The target is a PapB/FocB family fimbrial expression transcriptional regulator from Escherichia.

Target sequence: MSENHFEILLSLTPINSQKVRLALKNYFVDGCTRKKTCERNNVSQGYFSISMRKVMQTNRFVASIAEFYIPNRF

Starting antibody Fv, numbered sequentially along each chain: VH: QVQLVQSGAEVKKPGASVKVSCKAFGYTFTKYAMHWVRQAPGQGLEWVGWINTSSGETRYAQKFQGRVTMTRDTSISTAYMELSRLRSDDTAVYYCARIKRPFNDVKLSWGQGTMVTVSS VL: DIQMTQSPSSVSASVGDRVTIACQASQYVLEDVNWYQQRPGKAPQLLIYAASRLQSGVPSRFSGSGSGTDFTLTINSLQPEDFATYYCQQLYDDPLTFGGGTKLEIK

This is the structural model for those sequences.
């Protein structure tokens, strides 16, 4: 996932913790594994899972409405 | 559609180096990491490492650290894996692959594989 | 490194059978497990990701389950085209290790 794509998705979520936001970036943008991501940023696996799921849900929601903005969609 | 096309088979002597290329088609190359996985004849799959195709950052399995170098050229959507100081037990098919993670919308794709044979 | 131990190493079964393949991680990996099918002479293909999620285009007779350390791949109503070797992979920590594989032979 590109950094710009990630930042847009993150801006649509209620996630405010800076360490959690950095952890999500390490995972989705930088390609770090879950273990390394959570250790590096001092984020619990449980809370990271909740936060990751929110970002994934937001991405699915955006993808599902994209057809309303694409001019040639039939 | 999405396709990863690898360079051809290589035969090398012990102590030589090999550089395998992987050209991506049908997607934005820099949006997905590129993984390298090898398979010795009759054996299982072994992860070699990955490269972040956007930043160029790499991570290698410890057994390859110091012998493997992964690079990419974003202008031609191509990833490379170079393995140096080859030994006979490096004989394997080397695959490039996009690996599915919980969030990415990637339809998984693997290259066709590149046979690297190391023999005296 | 996290070891992934697959069992059995091979299995023989008939068309229509239910087959279960097990994978055990040497440490906790959450649900960060993928399952692959590899036909002879071909590159691996993804079946299951995140332990239980079916990849698009994969027949619904394939399913995955588990979390933590114990994972299973199940094939319901085995078909002739399911003759292949199956691999699990953990994505929880690098290196992203694979299981040793399970060769499925159709009787």
């Amino acid at each position: 996932m590109s950094e710009n794509h990630f930042e847009i998705l993150l801006s649509l979520t209620p996630i405010n913790s800076q360490k959690v936001r950095l952890a999500l970036k390490n995972y989705f943008v930088d390609g770090c594994t879950r273990k390394k991501t959570c250790e590096r940023n001092n984020v619990s696996q449980g809370y990271f899972s909740i936060s990751m799921r929110k970002v994934m849900q937001t991405n699915r929601f955006v993808a599902s409405i994209a057809e309303f903005y694409i001019p040639n969609r039939f | 559609q999405v396709q990863l096309v690898q360079s051809g088979a290589e035969v090398k002597k012990p102590g030589a180096s090999v550089k395998v290329s992987c050209k991506a088609f049908g997607y934005t190359f820099t949006k997905y990491a590129m993984h390298w996985v090898r398979q010795a004849p009759g054996q299982g799959l072994e992860w070699v490492g990955w490269i972040n195709t956007s930043s160029g950052e790499t991570r290698y399995a410890q057994k390859f650290q110091g012998r493997v170098t992964m690079t990419r050229d974003t202008s031609i959507s191509t990833a490379y894996m170079e393995l140096s100081r080859l030994r006979s037990d490096d004989t394997a098919v080397y695959y490039c692959a996009r690996i599915k993670r919980p969030f990415n919308d990637v339809k998984l794709s693997w290259g066709q594989g590149t046979m690297v044979t190391v023999s005296s | 490194d996290i070891q992934m131990t697959q069992s059995p190493s091979s299995v023989s079964a008939s068309v229509g059978d239910r087959v279960t393949i097990a994978c055990q991680a040497s440490q906790y990996v959450l649900e960060d497990v993928n399952w692959y099918q590899q036909r002879p002479g071909k590159a691996p293909q993804l079946l299951i990701y995140a332990a239980s999620r079916l990849q698009s285009g994969v027949p619904s007779r394939f399913s995955g389950s588990g979390s933590g350390t114990d994972f299973t791949l199940t094939i319901n109503s085995l078909q002739p085209e399911d003759f292949a070797t199956y691999y699990c992979q953990q994505l929880y920590d690098d290196p992203l290790t694979f299981g040793g594989g399970t060769k499925l032979e159709i009787k």

All structures here are modeled, so every effect on binding is a prediction rather than a measurement.

## Trial 1: Heavy-chain N52S

Heavy-chain N52S is predicted to strengthen binding and becomes the baseline. In CDR-H2, asparagine hydrogen-bonds to the backbone of target V29, whereas serine sits against target D30 and bonds to it. The shorter side chain may seat the loop better, since heavy-chain E57 also gains a salt bridge with target R40.

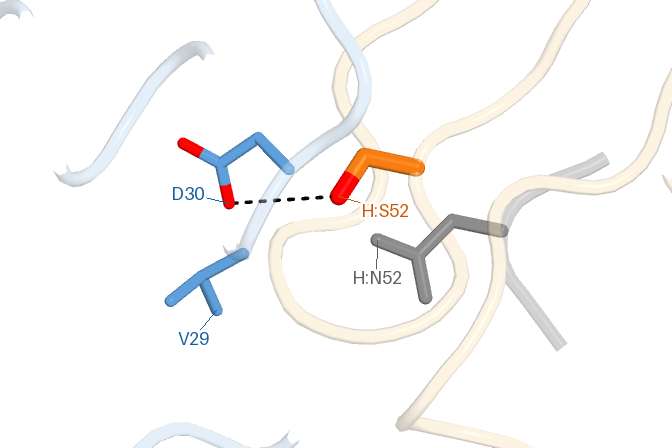
Heavy-chain N52S, with the old side chain in gray, the new one in orange, and target V29 and D30 in blue. Here and below, any dashes link polar atoms that lie close in one sampled model; the discussion ignores those that don't recur across predictions.

## Trial 2: Heavy-chain R101L+F103A

Together, the CDR-H3 swaps R101L+F103A are predicted to weaken binding. Leucine touches target G31 but cannot replace arginine's hydrogen bonds to the G31 and C32 backbone. Alanine still contacts target Y27 and F28 and adds M52 and M56, though it offers less nonpolar surface. Either swap could be responsible.

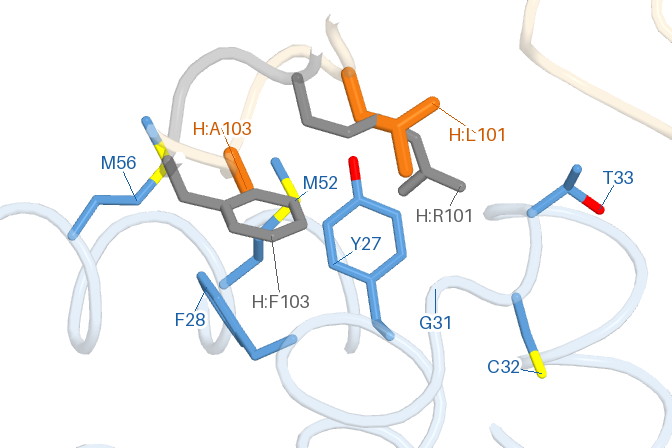
Heavy-chain R101L+F103A near target Y27, F28, G31, C32, M52 and M56.

## Trial 3: Heavy-chain S52R + light-chain D94G

Pairing heavy-chain S52R with light-chain D94G is predicted to weaken binding greatly. In the baseline, the serine bonds to target D30 and the CDR-L3 aspartate lies against target K36. The variant cannot be placed reliably on the target, so crowding by arginine and loss of the acid are only possible explanations.

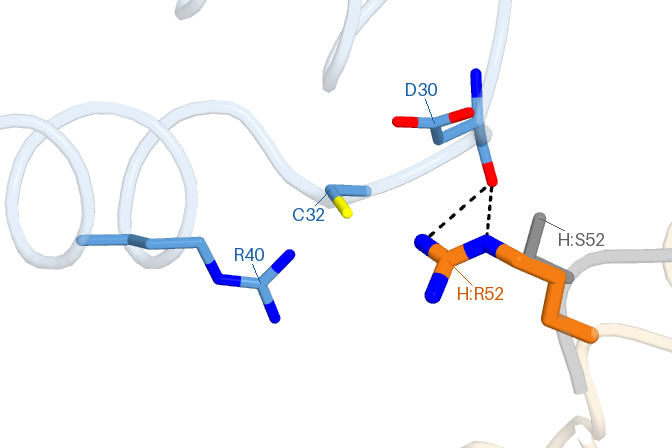
Heavy-chain S52R with target D30, C32 and R40.

## Trial 4: Heavy-chain K31S

The CDR-H1 swap K31S is predicted to strengthen binding and joins N52S in the baseline. Both residues touch target M1 and S2 and share a backbone hydrogen bond with M1, so the contacts do not explain the gain.

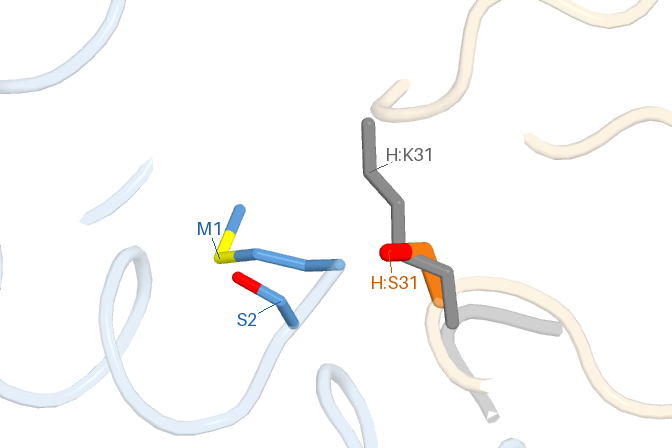
Heavy-chain K31S beside target M1 and S2.

## Trial 5: Heavy-chain F103L + light-chain D93N

Binding is predicted to weaken sharply with heavy-chain F103L + light-chain D93N. Leucine keeps target F28 and trades Y27 for M1, V55, M56 and N59. In CDR-L3, asparagine stays against target K35 but loses aspartate's salt bridges to K35 and K36. Removing a charge beside two lysines is plausibly costly, though this trial does not isolate it.

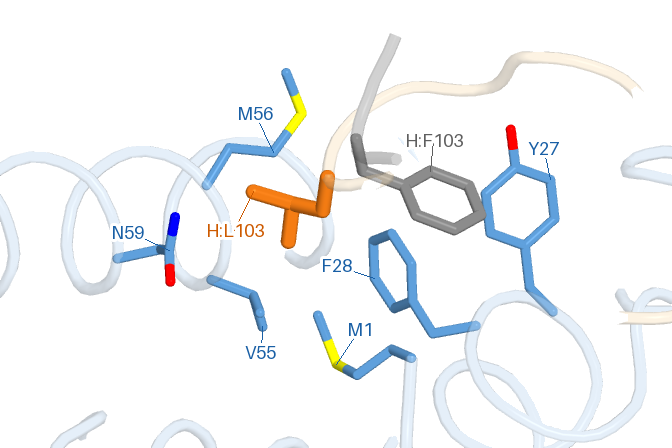
Heavy-chain F103L among target M1, Y27, F28, V55, M56 and N59.

## Trial 6: Heavy-chain R59K + light-chain L30R

Heavy-chain R59K + light-chain L30R is predicted to weaken binding. The CDR-H2 lysine leaves a positive charge near target R40. In CDR-L1, arginine touches target R34 as leucine does and adds a hydrogen bond to target S49, but repulsion from R34 may outweigh that bond. Heavy-chain S52 and S55 also lose their bonds to the target D30 side chain.

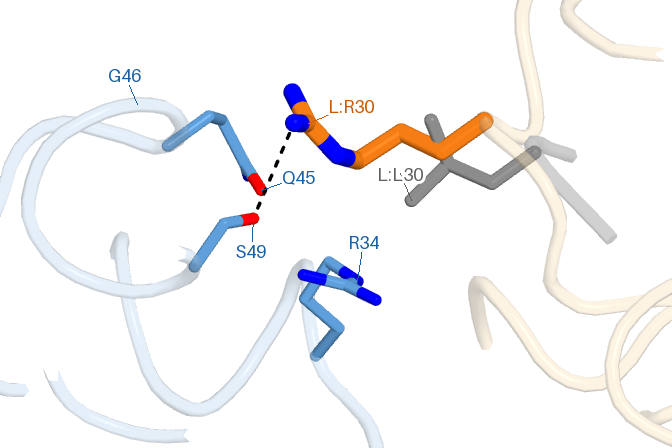
Light-chain L30R with target R34, Q45, G46 and S49.

## Trial 7: Light-chain Y92F

On its own, light-chain Y92F is predicted to weaken binding greatly. This CDR-L3 position keeps its packing and backbone hydrogen bonds with target R34 and K35. Without the hydroxyl, however, it neither bonds to nor touches target Q45, and the pose shifts. The hydroxyl may therefore help orient the antibody.

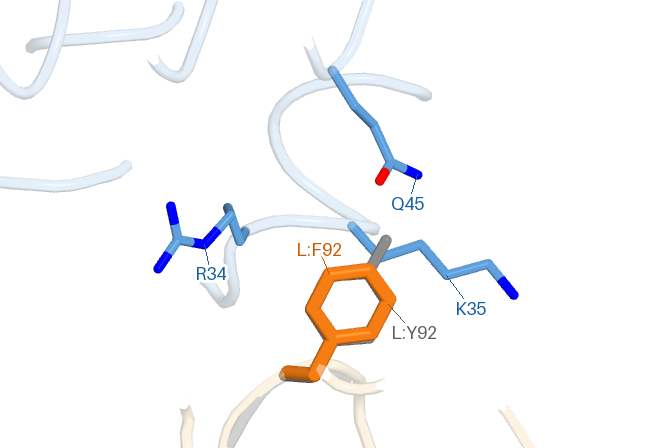
Light-chain Y92F beside target R34, K35 and Q45.

## Trial 8: Light-chain L30D

Light-chain L30D is predicted to leave binding about the same and is not kept. Aspartate retains leucine's contact with target R34 and forms salt bridges with R34 and R53. The cost of stripping water from these charges may cancel the benefit of pairing them.

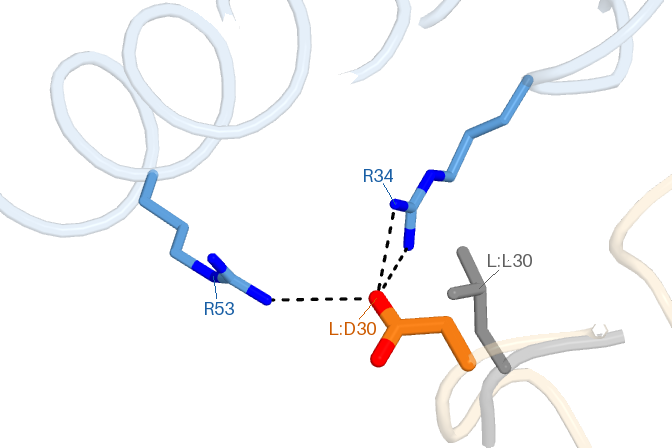
Light-chain L30D with target R34 and R53.

## Trial 9: Heavy-chain S52V + light-chain D93Y

Combining heavy-chain S52V and light-chain D93Y is predicted to weaken binding severely. Valine lacks the hydroxyl that bonds to target D30, and tyrosine lacks the charge that pairs with target K35 and K36. Both losses could matter, but the modeled complex is too uncertain to show new contacts.

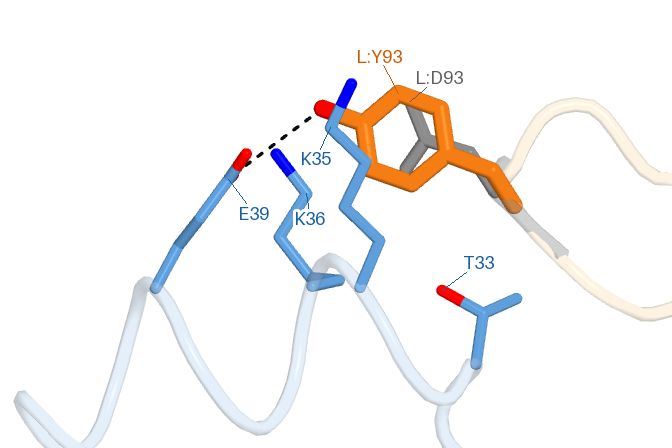
Light-chain D93Y with target T33, K35, K36 and E39.

## Trial 10: Heavy-chain W50L+P102W

With heavy-chain W50L+P102W, binding is predicted to weaken greatly. W50 in CDR-H2 covers target D30, G31 and C32, while leucine makes no lasting contact. In CDR-H3, the new tryptophan rests on target M52 and M56, where proline only grazes M56. Heavy-chain S52 and S55 lose their bonds to target D30, suggesting that one or both swaps unseat CDR-H2.

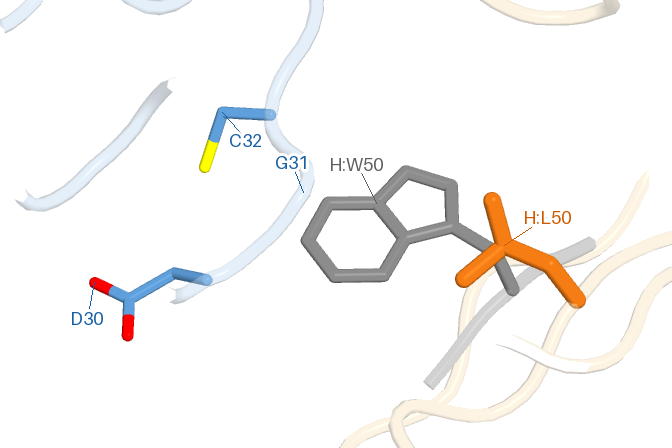
Heavy-chain W50L near target D30, G31 and C32.

## Trial 11: Light-chain Q27Y+Y92Q

Light-chain Q27Y+Y92Q is predicted to weaken binding by a wide margin. Position 27 in CDR-L1 exchanges a hydrogen bond to target K35 for packing. Glutamine at 92 still bonds to target Q45 but loses the ring's packing and the backbone bond to target R34. Alongside Y92F, this suggests that ring and hydroxyl both matter, although Q27Y may contribute.

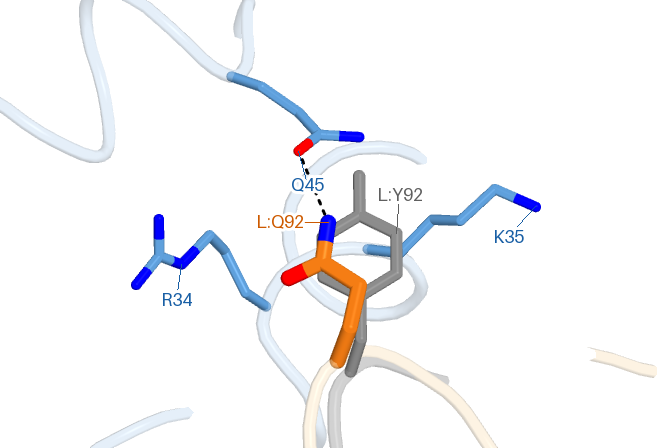
Light-chain Y92Q beside target R34, K35 and Q45.

## Trial 12: Heavy-chain F103Y

Predicted binding is essentially unchanged by heavy-chain F103Y, so the baseline keeps phenylalanine. The ring stays on target F28 and exchanges Y27 for M56. The added hydroxyl finds no hydrogen-bond partner on the target and appears merely tolerated.

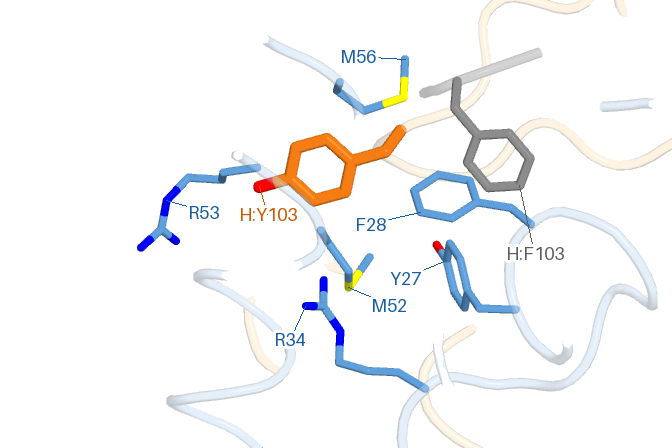
Heavy-chain F103Y near target Y27, F28, M52, R53 and M56.

## Trial 13: Light-chain D94E

The light-chain swap D94E is predicted to weaken binding. Glutamate still touches target K36 but loses aspartate's hydrogen bond to target T33, and light-chain Y92 loses its backbone bond to target R34. Since the charge is unchanged, the extra length is the likely problem.

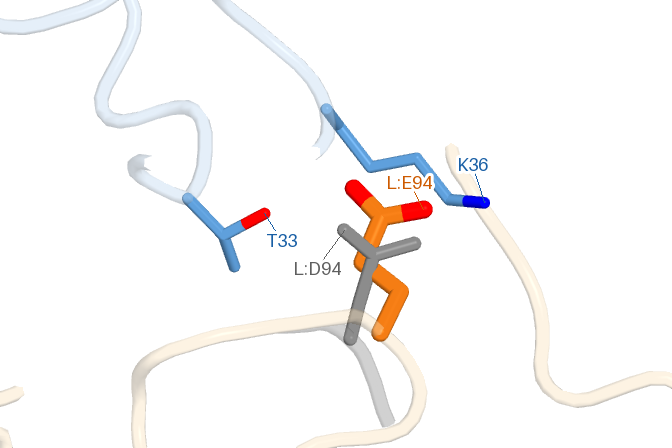
Light-chain D94E with target T33 and K36.

## Trial 14: Heavy-chain E57T

Binding is predicted to weaken with E57T in heavy-chain CDR-H2. Glutamate forms a salt bridge with target R40 despite lying near the acidic target D30. Threonine holds no stable contact, and heavy-chain S52 loses its bond to D30. The bridge seems worth the nearby repulsion.

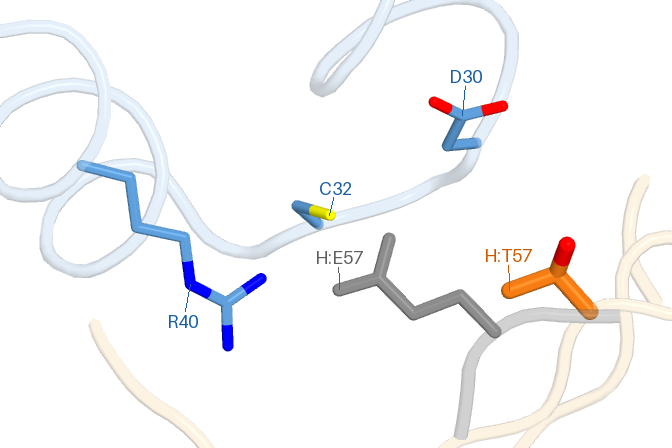
Heavy-chain E57T near target D30, C32 and R40.

## Trial 15: Heavy-chain S54Y+L108E

Heavy-chain S54Y+L108E is predicted to strengthen binding, and both swaps enter the baseline. Serine in CDR-H2 only brushes target E3, V29 and D30, whereas tyrosine lies against E3, K25 and V29 and hydrogen-bonds to E3. Heavy-chain R101 also gains a bond to the target Y27 backbone. Position 108 in CDR-H3 has no persistent target contact before or after, making tyrosine the likelier contributor, though neither swap is tested alone.

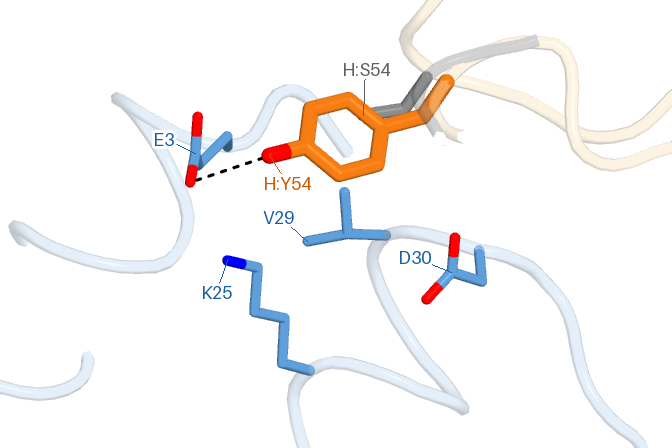
Heavy-chain S54Y with target E3, K25, V29 and D30.

## What the predictions favor

The best design carries heavy-chain K31S+N52S+S54Y+L108E and is predicted to bind far more strongly than the starting Fv.

Final sequence: VH: QVQLVQSGAEVKKPGASVKVSCKAFGYTFTSYAMHWVRQAPGQGLEWVGWISTYSGETRYAQKFQGRVTMTRDTSISTAYMELSRLRSDDTAVYYCARIKRPFNDVKESWGQGTMVTVSS VL: DIQMTQSPSSVSASVGDRVTIACQASQYVLEDVNWYQQRPGKAPQLLIYAASRLQSGVPSRFSGSGSGTDFTLTINSLQPEDFATYYCQQLYDDPLTFGGGTKLEIK

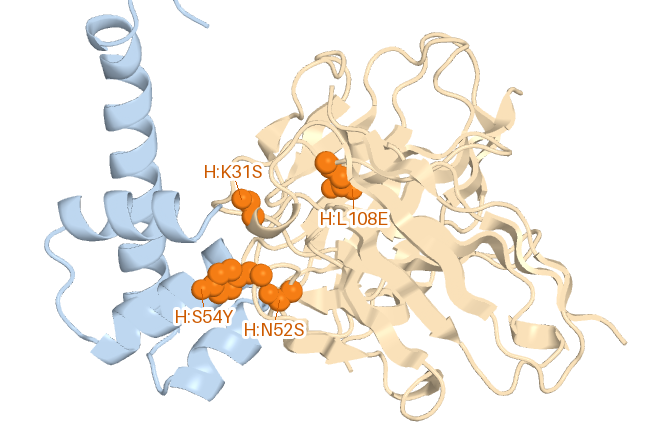
The final complex, with the target in pale blue, the binder in pale orange, and side chains that differ from the start as orange spheres.

On the heavy chain, the predictions favor a small hydroxyl side chain at 52 against target D30, an acid at 57 reaching target R40, and serine over lysine at 31. Paired swaps give less direct support for tryptophan at 50 over target D30 to C32, tyrosine at 54 beside target E3, K25 and V29, and arginine at 101 bonding to the target backbone. Position 103 accepts phenylalanine or tyrosine against target F28 and M56.

On the light chain, they favor acids facing the target's basic R34, K35 and K36, with aspartate at 94 and probably at 93. Light-chain E31 and D32 both pair with target R34 but are untested. Tyrosine is preferred at 92, although its bond to target Q45 is absent from the final model.

The predictions argue against removing the light-chain Y92 hydroxyl, lengthening light-chain D94, giving up the heavy-chain E57 salt bridge and, less certainly, placing a positive charge beside target R34. Extra salt bridges alone need not improve predicted binding, as light-chain L30D shows.